Design review of a minibinder for a copper-binding helical bundle

An exposed phenylalanine, with aliphatic side chains beside it and a basic patch nearby, marked the site on this target, a four-helix bundle copper-binding protein from Rikenellaceae. All structures and binding effects described here were computed, not measured.

Target sequence: MIMEDNILSLLNSIYECQSACKYCFNACLEEERIDMMRRCIKRTVECAEICEHTASSLAYTGDFTHEVLSICIKACEECAAECRKHNHLHCMECAKSCSECAEACHDYMDEYRKIA

Starting binder, 76 residues: MSRALKRLIELYERVVKAIEEGEEIDPEEYEDLEVLYIAFRAIYYGEFKPGKNLTPEERELIERILRELQRLIRRR

Predicted structure:
């Protein structure tokens, strides 16, 4: 076993967020009022892409992982804030997953700084 | 043609018409152009499948739309 439990837990949170963002993106494009979903569409696709890169950086112990985690936190927080503006189930679920991912990233970075 | 694709094309036509009638592309219109580009690209590459497979005619139409969207976005 090469990966520590806290990294595996963080990766699971990021993966769940990525999946929720992809699902929400697709659901937004199926909405009748796509014009009302424009910012949610943009936030979910960007967040999903950043989550994917962040998971890769963590898994490969990338040299820029802490910078990428900071970007991931920002993308997840902005995606959650946008999704909360909408009363669709897919938006509410995406917002929840993004908030949880941002919190997991924060907690991981806080623990790292305390130990380092 | 799927309902989602029809709605996207209708939105595209409305945004392009609004831009042609204006002197400048305003920030909201740029947001619409960006979102349309994201959506049509997702359909074209199969990242979003709003129905059955695209017909060759639908693929060609989407190609033309993507080229026009890139051109308009670059005018900013």
């Amino acid at each position: 076993m090469i990966m520590e439990d806290n990294i595996l837990s963080l990766l699971n949170s990021i993966y769940e967020c990525q999946s929720a963002c992809k699902y929400c993106f697709n659901a937004c494009l199926e909405e009748e009022r796509i014009d009302m979903m424009r910012r949610c569409i943009k936030r979910t696709v960007e967040c999903a892409e950043i989550c994917e890169h962040t998971a890769s950086s963590l898994a490969y112990t990338g040299d820029f992982t802490h910078e990428v985690l900071s970007i991931c936190i920002k993308a997840c927080e902005e995606c959650a804030a946008e999704c909360r503006k909408h009363n669709h189930l897919h938006c509410m679920e995406c917002a929840k997953s993004c908030s949880e991912c941002a919190e997991a990233c924060h907690d991981y970075m806080d623990e790292y700084r305390k130990i380092a | 043609m799927s309902r989602a694709l029809k709605r996207l094309i209708e939105l595209y036509e409305r945004v392009v018409k609004a831009i042609e009638e204006g002197e400048e592309i305003d920030p909201e219109e740029y947001e619409d152009l960006e979102v349309l580009y994201i959506a049509f690209r997702a359909i074209y590459y199969g990242e979003f499948k709003p129905g059955k497979n695209l017909t060759p005619e639908e693929r060609e139409l989407i190609e033309r739309i993507l080229r026009e969207l890139q051109r308009l976005i670059r005018r900013r």

The binder's second helix laid Val35, Ile38, Ala39 and Ala42 across that residue, Phe25, and the target's Leu29, Ile41 and Val45. Its Glu28, Glu31, Asp32 and Glu34 paired with target Arg38, Arg39 and Lys42, while the first helix and a loop covered the flanks. Each candidate was built on and compared with the template, the best design up to that point.

The first candidate combined L8I, E28D, A39M and F48I, and its predicted affinity decreased sharply. The shorter Asp28 lost the salt bridge to target Arg38, Ile8 only grazed target Ile34, Met39 reached target Ile41, and Ile48 in the loop traded target Glu30 for Phe25. No single swap could be blamed.

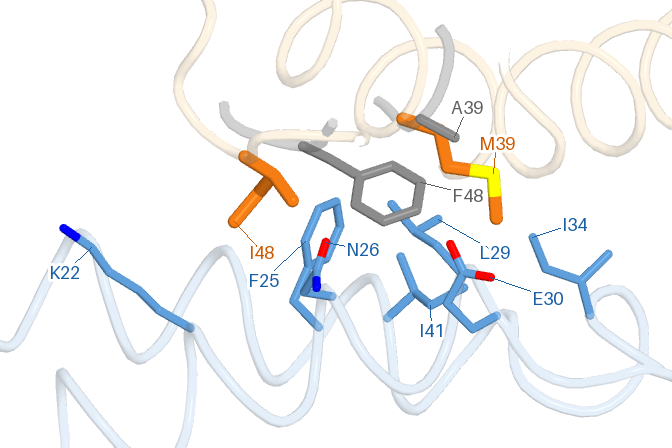
F48I and A39M near target Phe25, Leu29 and Ile41, with old side chains gray, new ones orange and target residues blue. Dashes in these pictures mark polar contacts in a single prediction; the text goes by what most predictions agree on, which may be fewer bonds.

For L11Y, in the first helix, the computed call was much better. Leucine had touched only target Asp35, whereas tyrosine also covered Ile34, probably because its broad ring buried more surface. This candidate became the template.

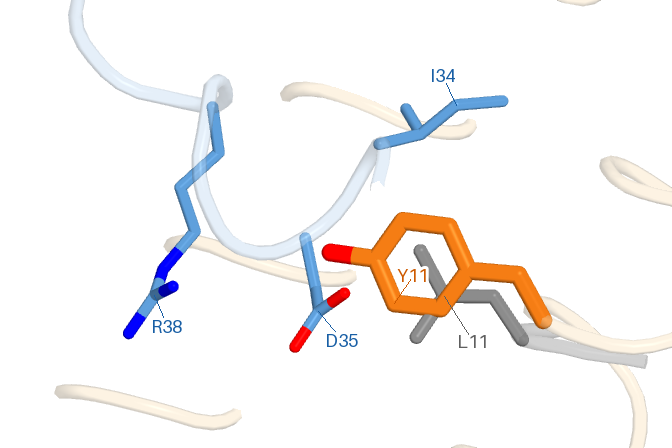
L11Y beside target Ile34, Asp35 and Arg38.

The A4R variant was predicted to associate far less readily than the template. Ala4 in the first helix had only brushed target Leu29 and Glu30. Arginine rested against Glu30 without forming a salt bridge, and binder Leu8 came off target Ile34, suggesting that the added bulk cost packing nearby.

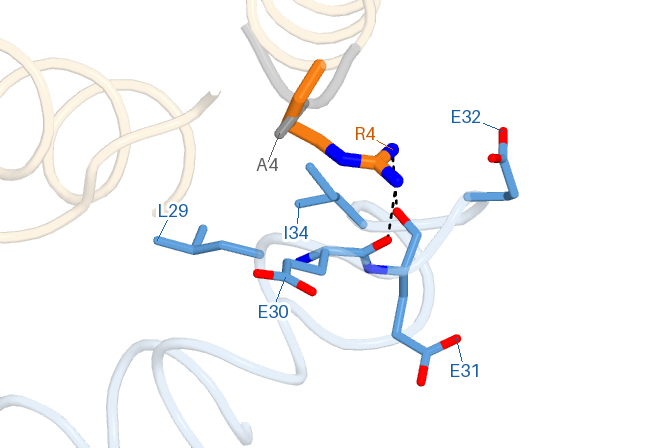
A4R near target Leu29, Glu30 and Ile34.

With A4R, E28I, E47L and F48Y together, the modelled interaction was weakened. Arg4 hydrogen-bonded to target Asn26, and Tyr48 lay against target Lys22, Phe25 and Val45, with hydrogen bonds to Asn26 and Glu49. However, Leu47 found no lasting partner, and Ile28 gave up the salt bridge to target Arg38, which may have outweighed the gains.

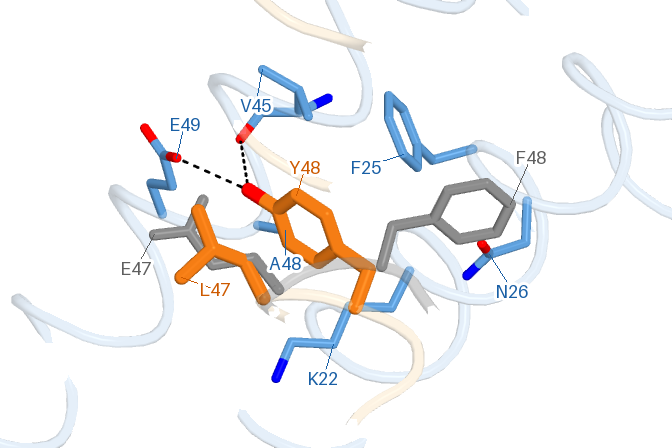
F48Y and E47L near target Lys22, Phe25 and Glu49, with the old binder laid onto the new pose.

Next came V35A, which was predicted to bind about the same as the template. Alanine kept valine's contact with target Arg38 but no longer reached Ile41. The binder shifted, its Arg7 moving from the backbone of target Glu30 to that of Leu29, its Arg3 pairing with Glu30 and its Leu8 leaving Ile34. Gains and losses apparently cancelled, and the swap was not kept.

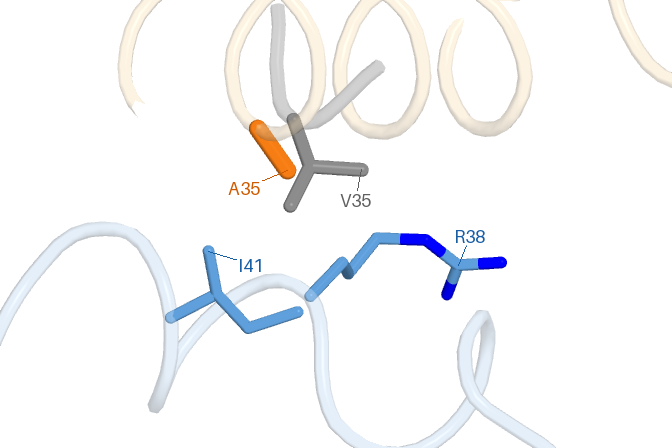
V35A beside target Arg38 and Ile41.

The set A4E, E31S, D32E and A39K was expected to leave the binder far less able to bind. No reliable placement emerged, so the new contacts were unknown. Plausibly, serine forfeited the salt bridges to target Arg38 and Arg39, Lys39 brought charge against target Leu29, and Glu4 repelled target Glu30.

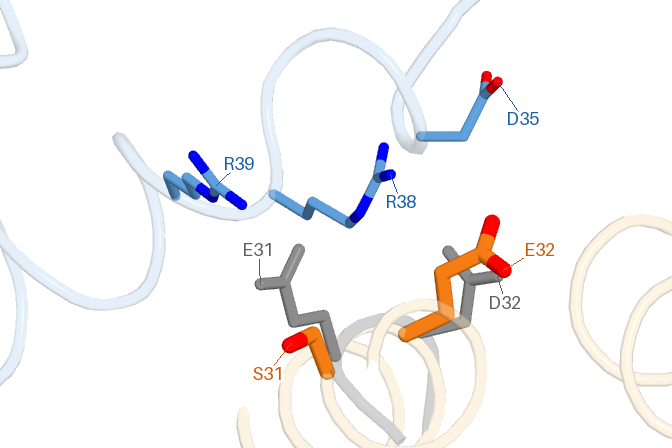
E31S and D32E near target Arg38 and Arg39, with the variant laid onto the earlier design's pose.

The E31W variant's computed affinity decreased. Tryptophan leaned on target Arg39 and Lys42, where glutamate had paired with Arg38 and Arg39. Binder Glu28 picked up a bridge to Arg39, but aromatic packing seemed a poor substitute for charge on this basic patch.

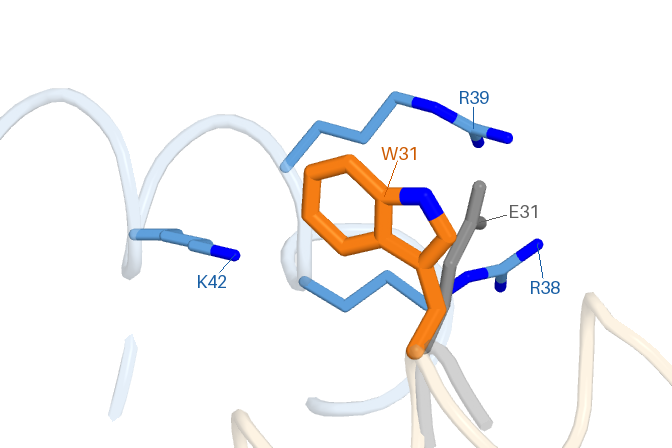
E31W beside target Arg38, Arg39 and Lys42.

For L8D, E28F, E31N and I38L, the prediction was much worse. The complex could not be modelled with confidence, leaving only chemistry as a guide. The swaps removed acids facing the target's arginines and put a charge where binder Leu8 had met target Ile34, so the result said little about the conservative I38L.

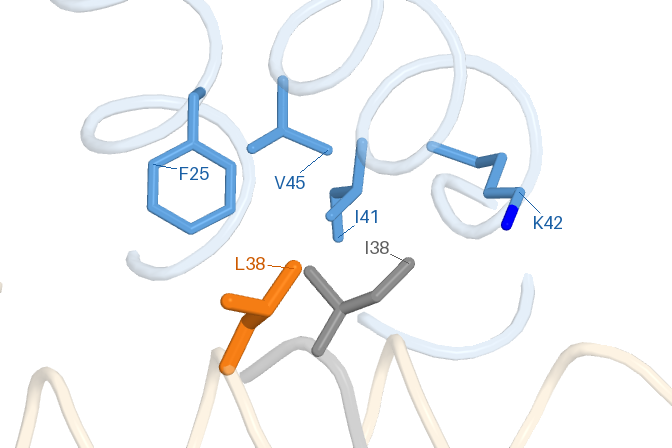
I38L with target Phe25, Lys42 and Val45.

A42L gave a candidate expected to associate less readily than the template. Leucine extended this second-helix position from target Phe25 to Leu29 and Val45, and the binder's loop gained polar contacts. Yet binder Ile38 lost target Phe25 and Ala39 lost target Leu29, as though the larger side chain had propped its neighbours away.

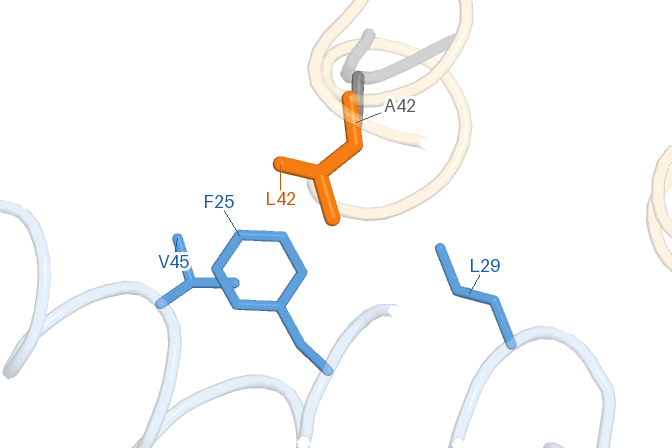
A42L against target Phe25, Leu29 and Val45.

In the R7Y variant, the predicted interaction was weakened. Tyrosine lay along target Glu31, Glu32 and Ile34, and binder Arg14 gained a salt bridge to target Asp35. The hydrogen bond from the first helix's Arg7 to the backbone of target Glu30 was gone, however, and may have been worth more.

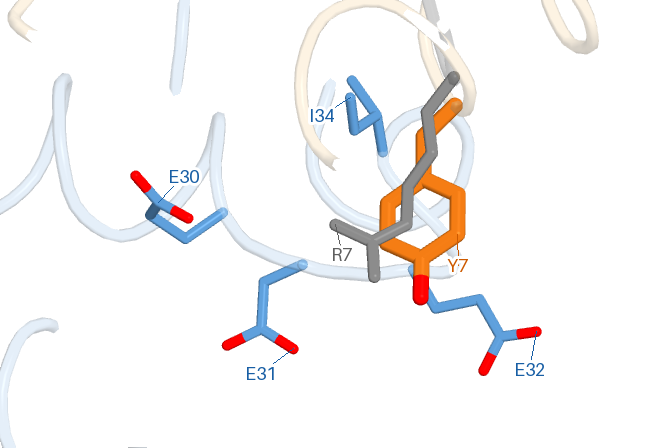
R7Y near target Glu30, Glu31, Glu32 and Ile34.

Set against the template, R67A was computed to bind about the same. Neither arginine nor alanine at this third-helix position made lasting contact with the target, and the template kept its arginine.

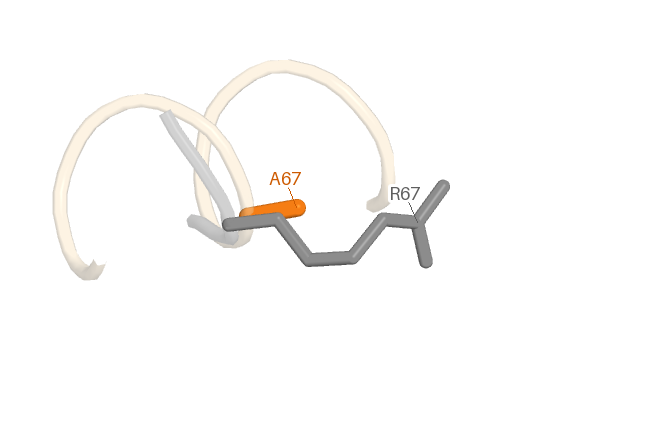
R67A, with no target residue close enough to be drawn.

Together, A4R, R7N, I38A and S47 in place of glutamate (E47S) were predicted to leave the binder better able to bind. In a shifted pose, Arg4 lay along target Asn26 and Leu29 and formed a salt bridge with Glu30. Asn7 hydrogen-bonded to the backbone of target Leu29 instead of Glu30. Ser47 bonded to target Lys22 and Glu49, where glutamate had hardly engaged, while Ala38 surrendered most of isoleucine's packing.

Binder Leu8 also moved onto target Leu29, while Ala39 left that residue and Ala42 left target Phe25. Since A4R alone had fared badly, the arginine probably depended on the new pose, though no swap could be credited separately. All four joined Tyr11 in the template.

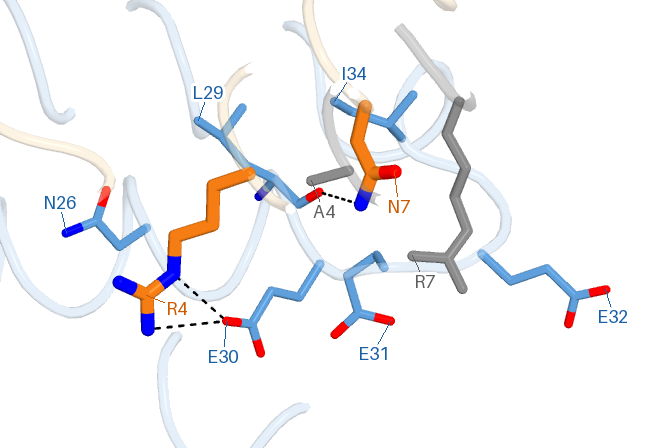
R7N and A4R near target Asn26, Leu29 and Glu30.

With A39V, modelled affinity decreased steeply. Ala39 now sat on target Phe25, and valine kept that contact, but binder Leu8 lost target Leu29. The branched side chain may have held the helices too far apart.

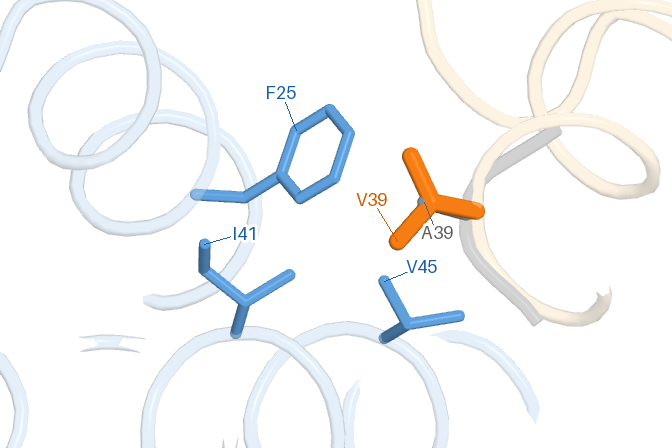
A39V beside target Phe25, Ile41 and Val45.

For Y11H, the computed call was much worse. Histidine touched target Ile34 and Asp35 just as tyrosine had, although binder Lys49 lost its backbone hydrogen bond to target Asn26. The local contacts did not explain so large a drop, but a smaller, more polar ring may have covered the patch less well.

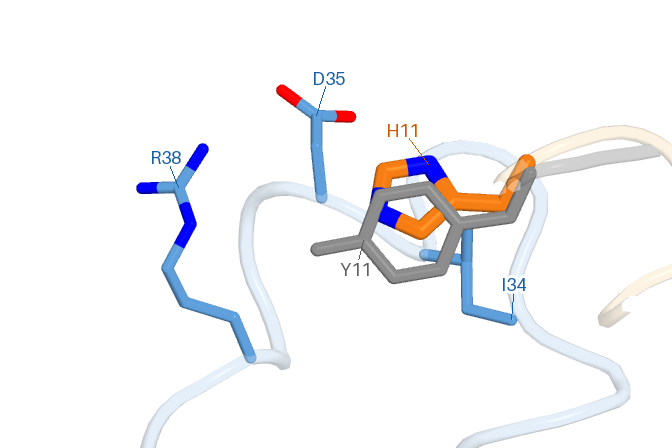
Y11H beside target Ile34 and Asp35.

The R4I variant was expected to associate much less readily than the template. Isoleucine preserved the packing against target Asn26, Leu29 and Glu30 but could not form the salt bridge, which suggested that charge mattered in this pose. Farther away, binder Ile43 lost target Phe25, and Phe48 slid from target Val45 and Ala48 to Asn26.

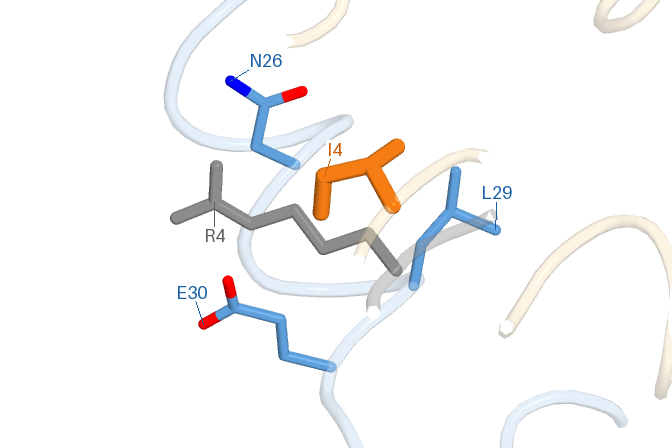
R4I near target Asn26, Leu29 and Glu30.

In the A39I variant, the modelled interaction was greatly weakened. Isoleucine reached target Ile41 as well as Phe25, but binder Leu8, Ile43 and Ser47 lost contacts with target Leu29, Phe25 and Lys22, respectively. Like valine, it appeared to act as a wedge.

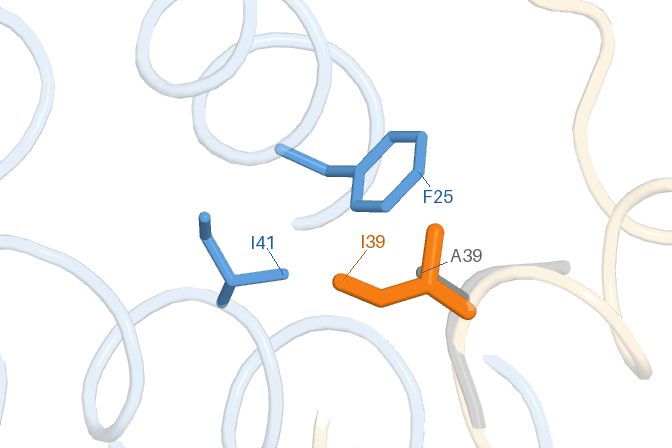
A39I against target Phe25 and Ile41.

Made on the current template, V35A was predicted to bind tighter. Valine had touched target Arg38, Ile41 and Lys42, while alanine touched only Arg38. Binder Asp32 gained packing against that arginine as Glu31 lost its packing on the basic patch. The contacts did not clearly explain the gain, though a smaller residue may have let the helix settle in this pose. The swap, neutral earlier, was carried forward.

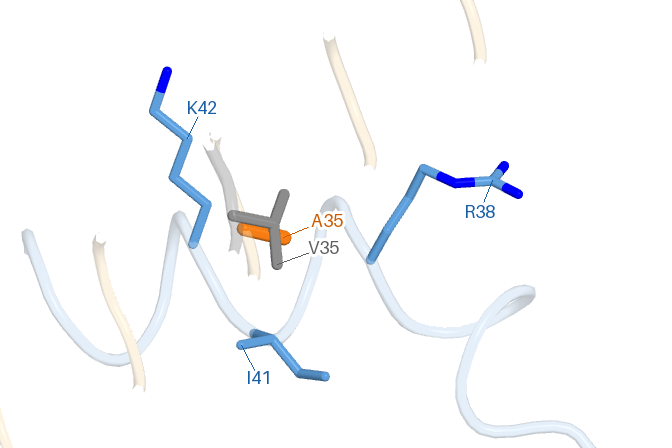
V35A with target Arg38, Ile41 and Lys42.

D32M was expected to leave the binder less able to bind. Aspartate had both rested against target Arg38 and paired with its charge, whereas methionine scarcely reached it. Binder Glu31 gained a bridge to that arginine, apparently without making up the loss.

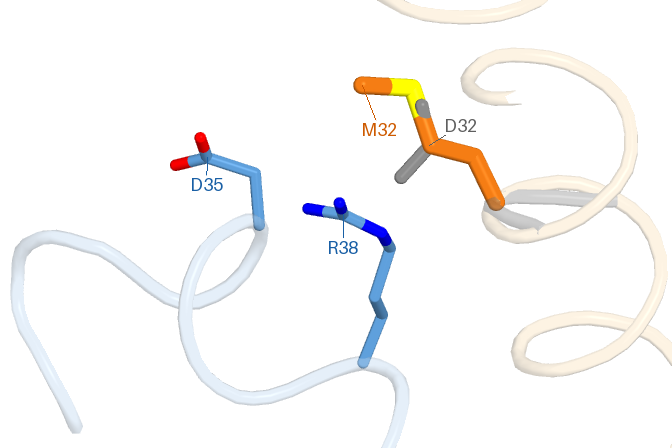
D32M near target Asp35 and Arg38.

The best design overall carried A4R, R7N, L11Y, V35A, I38A and E47S. It was predicted to bind far better than the start, with a confidently modelled interface.

Final sequence: MSRRLKNLIEYYERVVKAIEEGEEIDPEEYEDLEALYAAFRAIYYGSFKPGKNLTPEERELIERILRELQRLIRRR

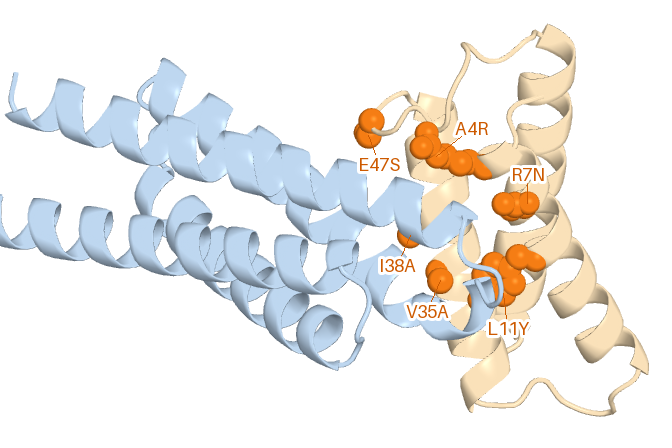
The final complex, with the target pale blue, the binder pale orange and side chains that differ from the start as orange spheres.

The predictions favored a binder with small side chains at the centre and matching charges around them. On the second helix, that meant acids at 28, 31, 32 and 34 facing target Arg38, Arg39 and Lys42, and alanines at 35, 39 and 42 lying against target Arg38, Phe25 and Val45. On the first helix, they favored tyrosine at 11 over target Ile34 and Asp35, a hydrogen-bond donor at 7 that reached the target backbone and, in the final pose, arginine at 4 opposite target Glu30. In the loop, the best design had Ser47 bonding to target Lys22 and Glu49 and Phe48 covering target Phe25 and Val45, though neither was tested alone. The predictions disfavored bulk at binder positions 39 and 42, histidine at 11 and hydrophobic replacements for the acids, while the value of swaps at 4 and 35 depended on the surrounding design.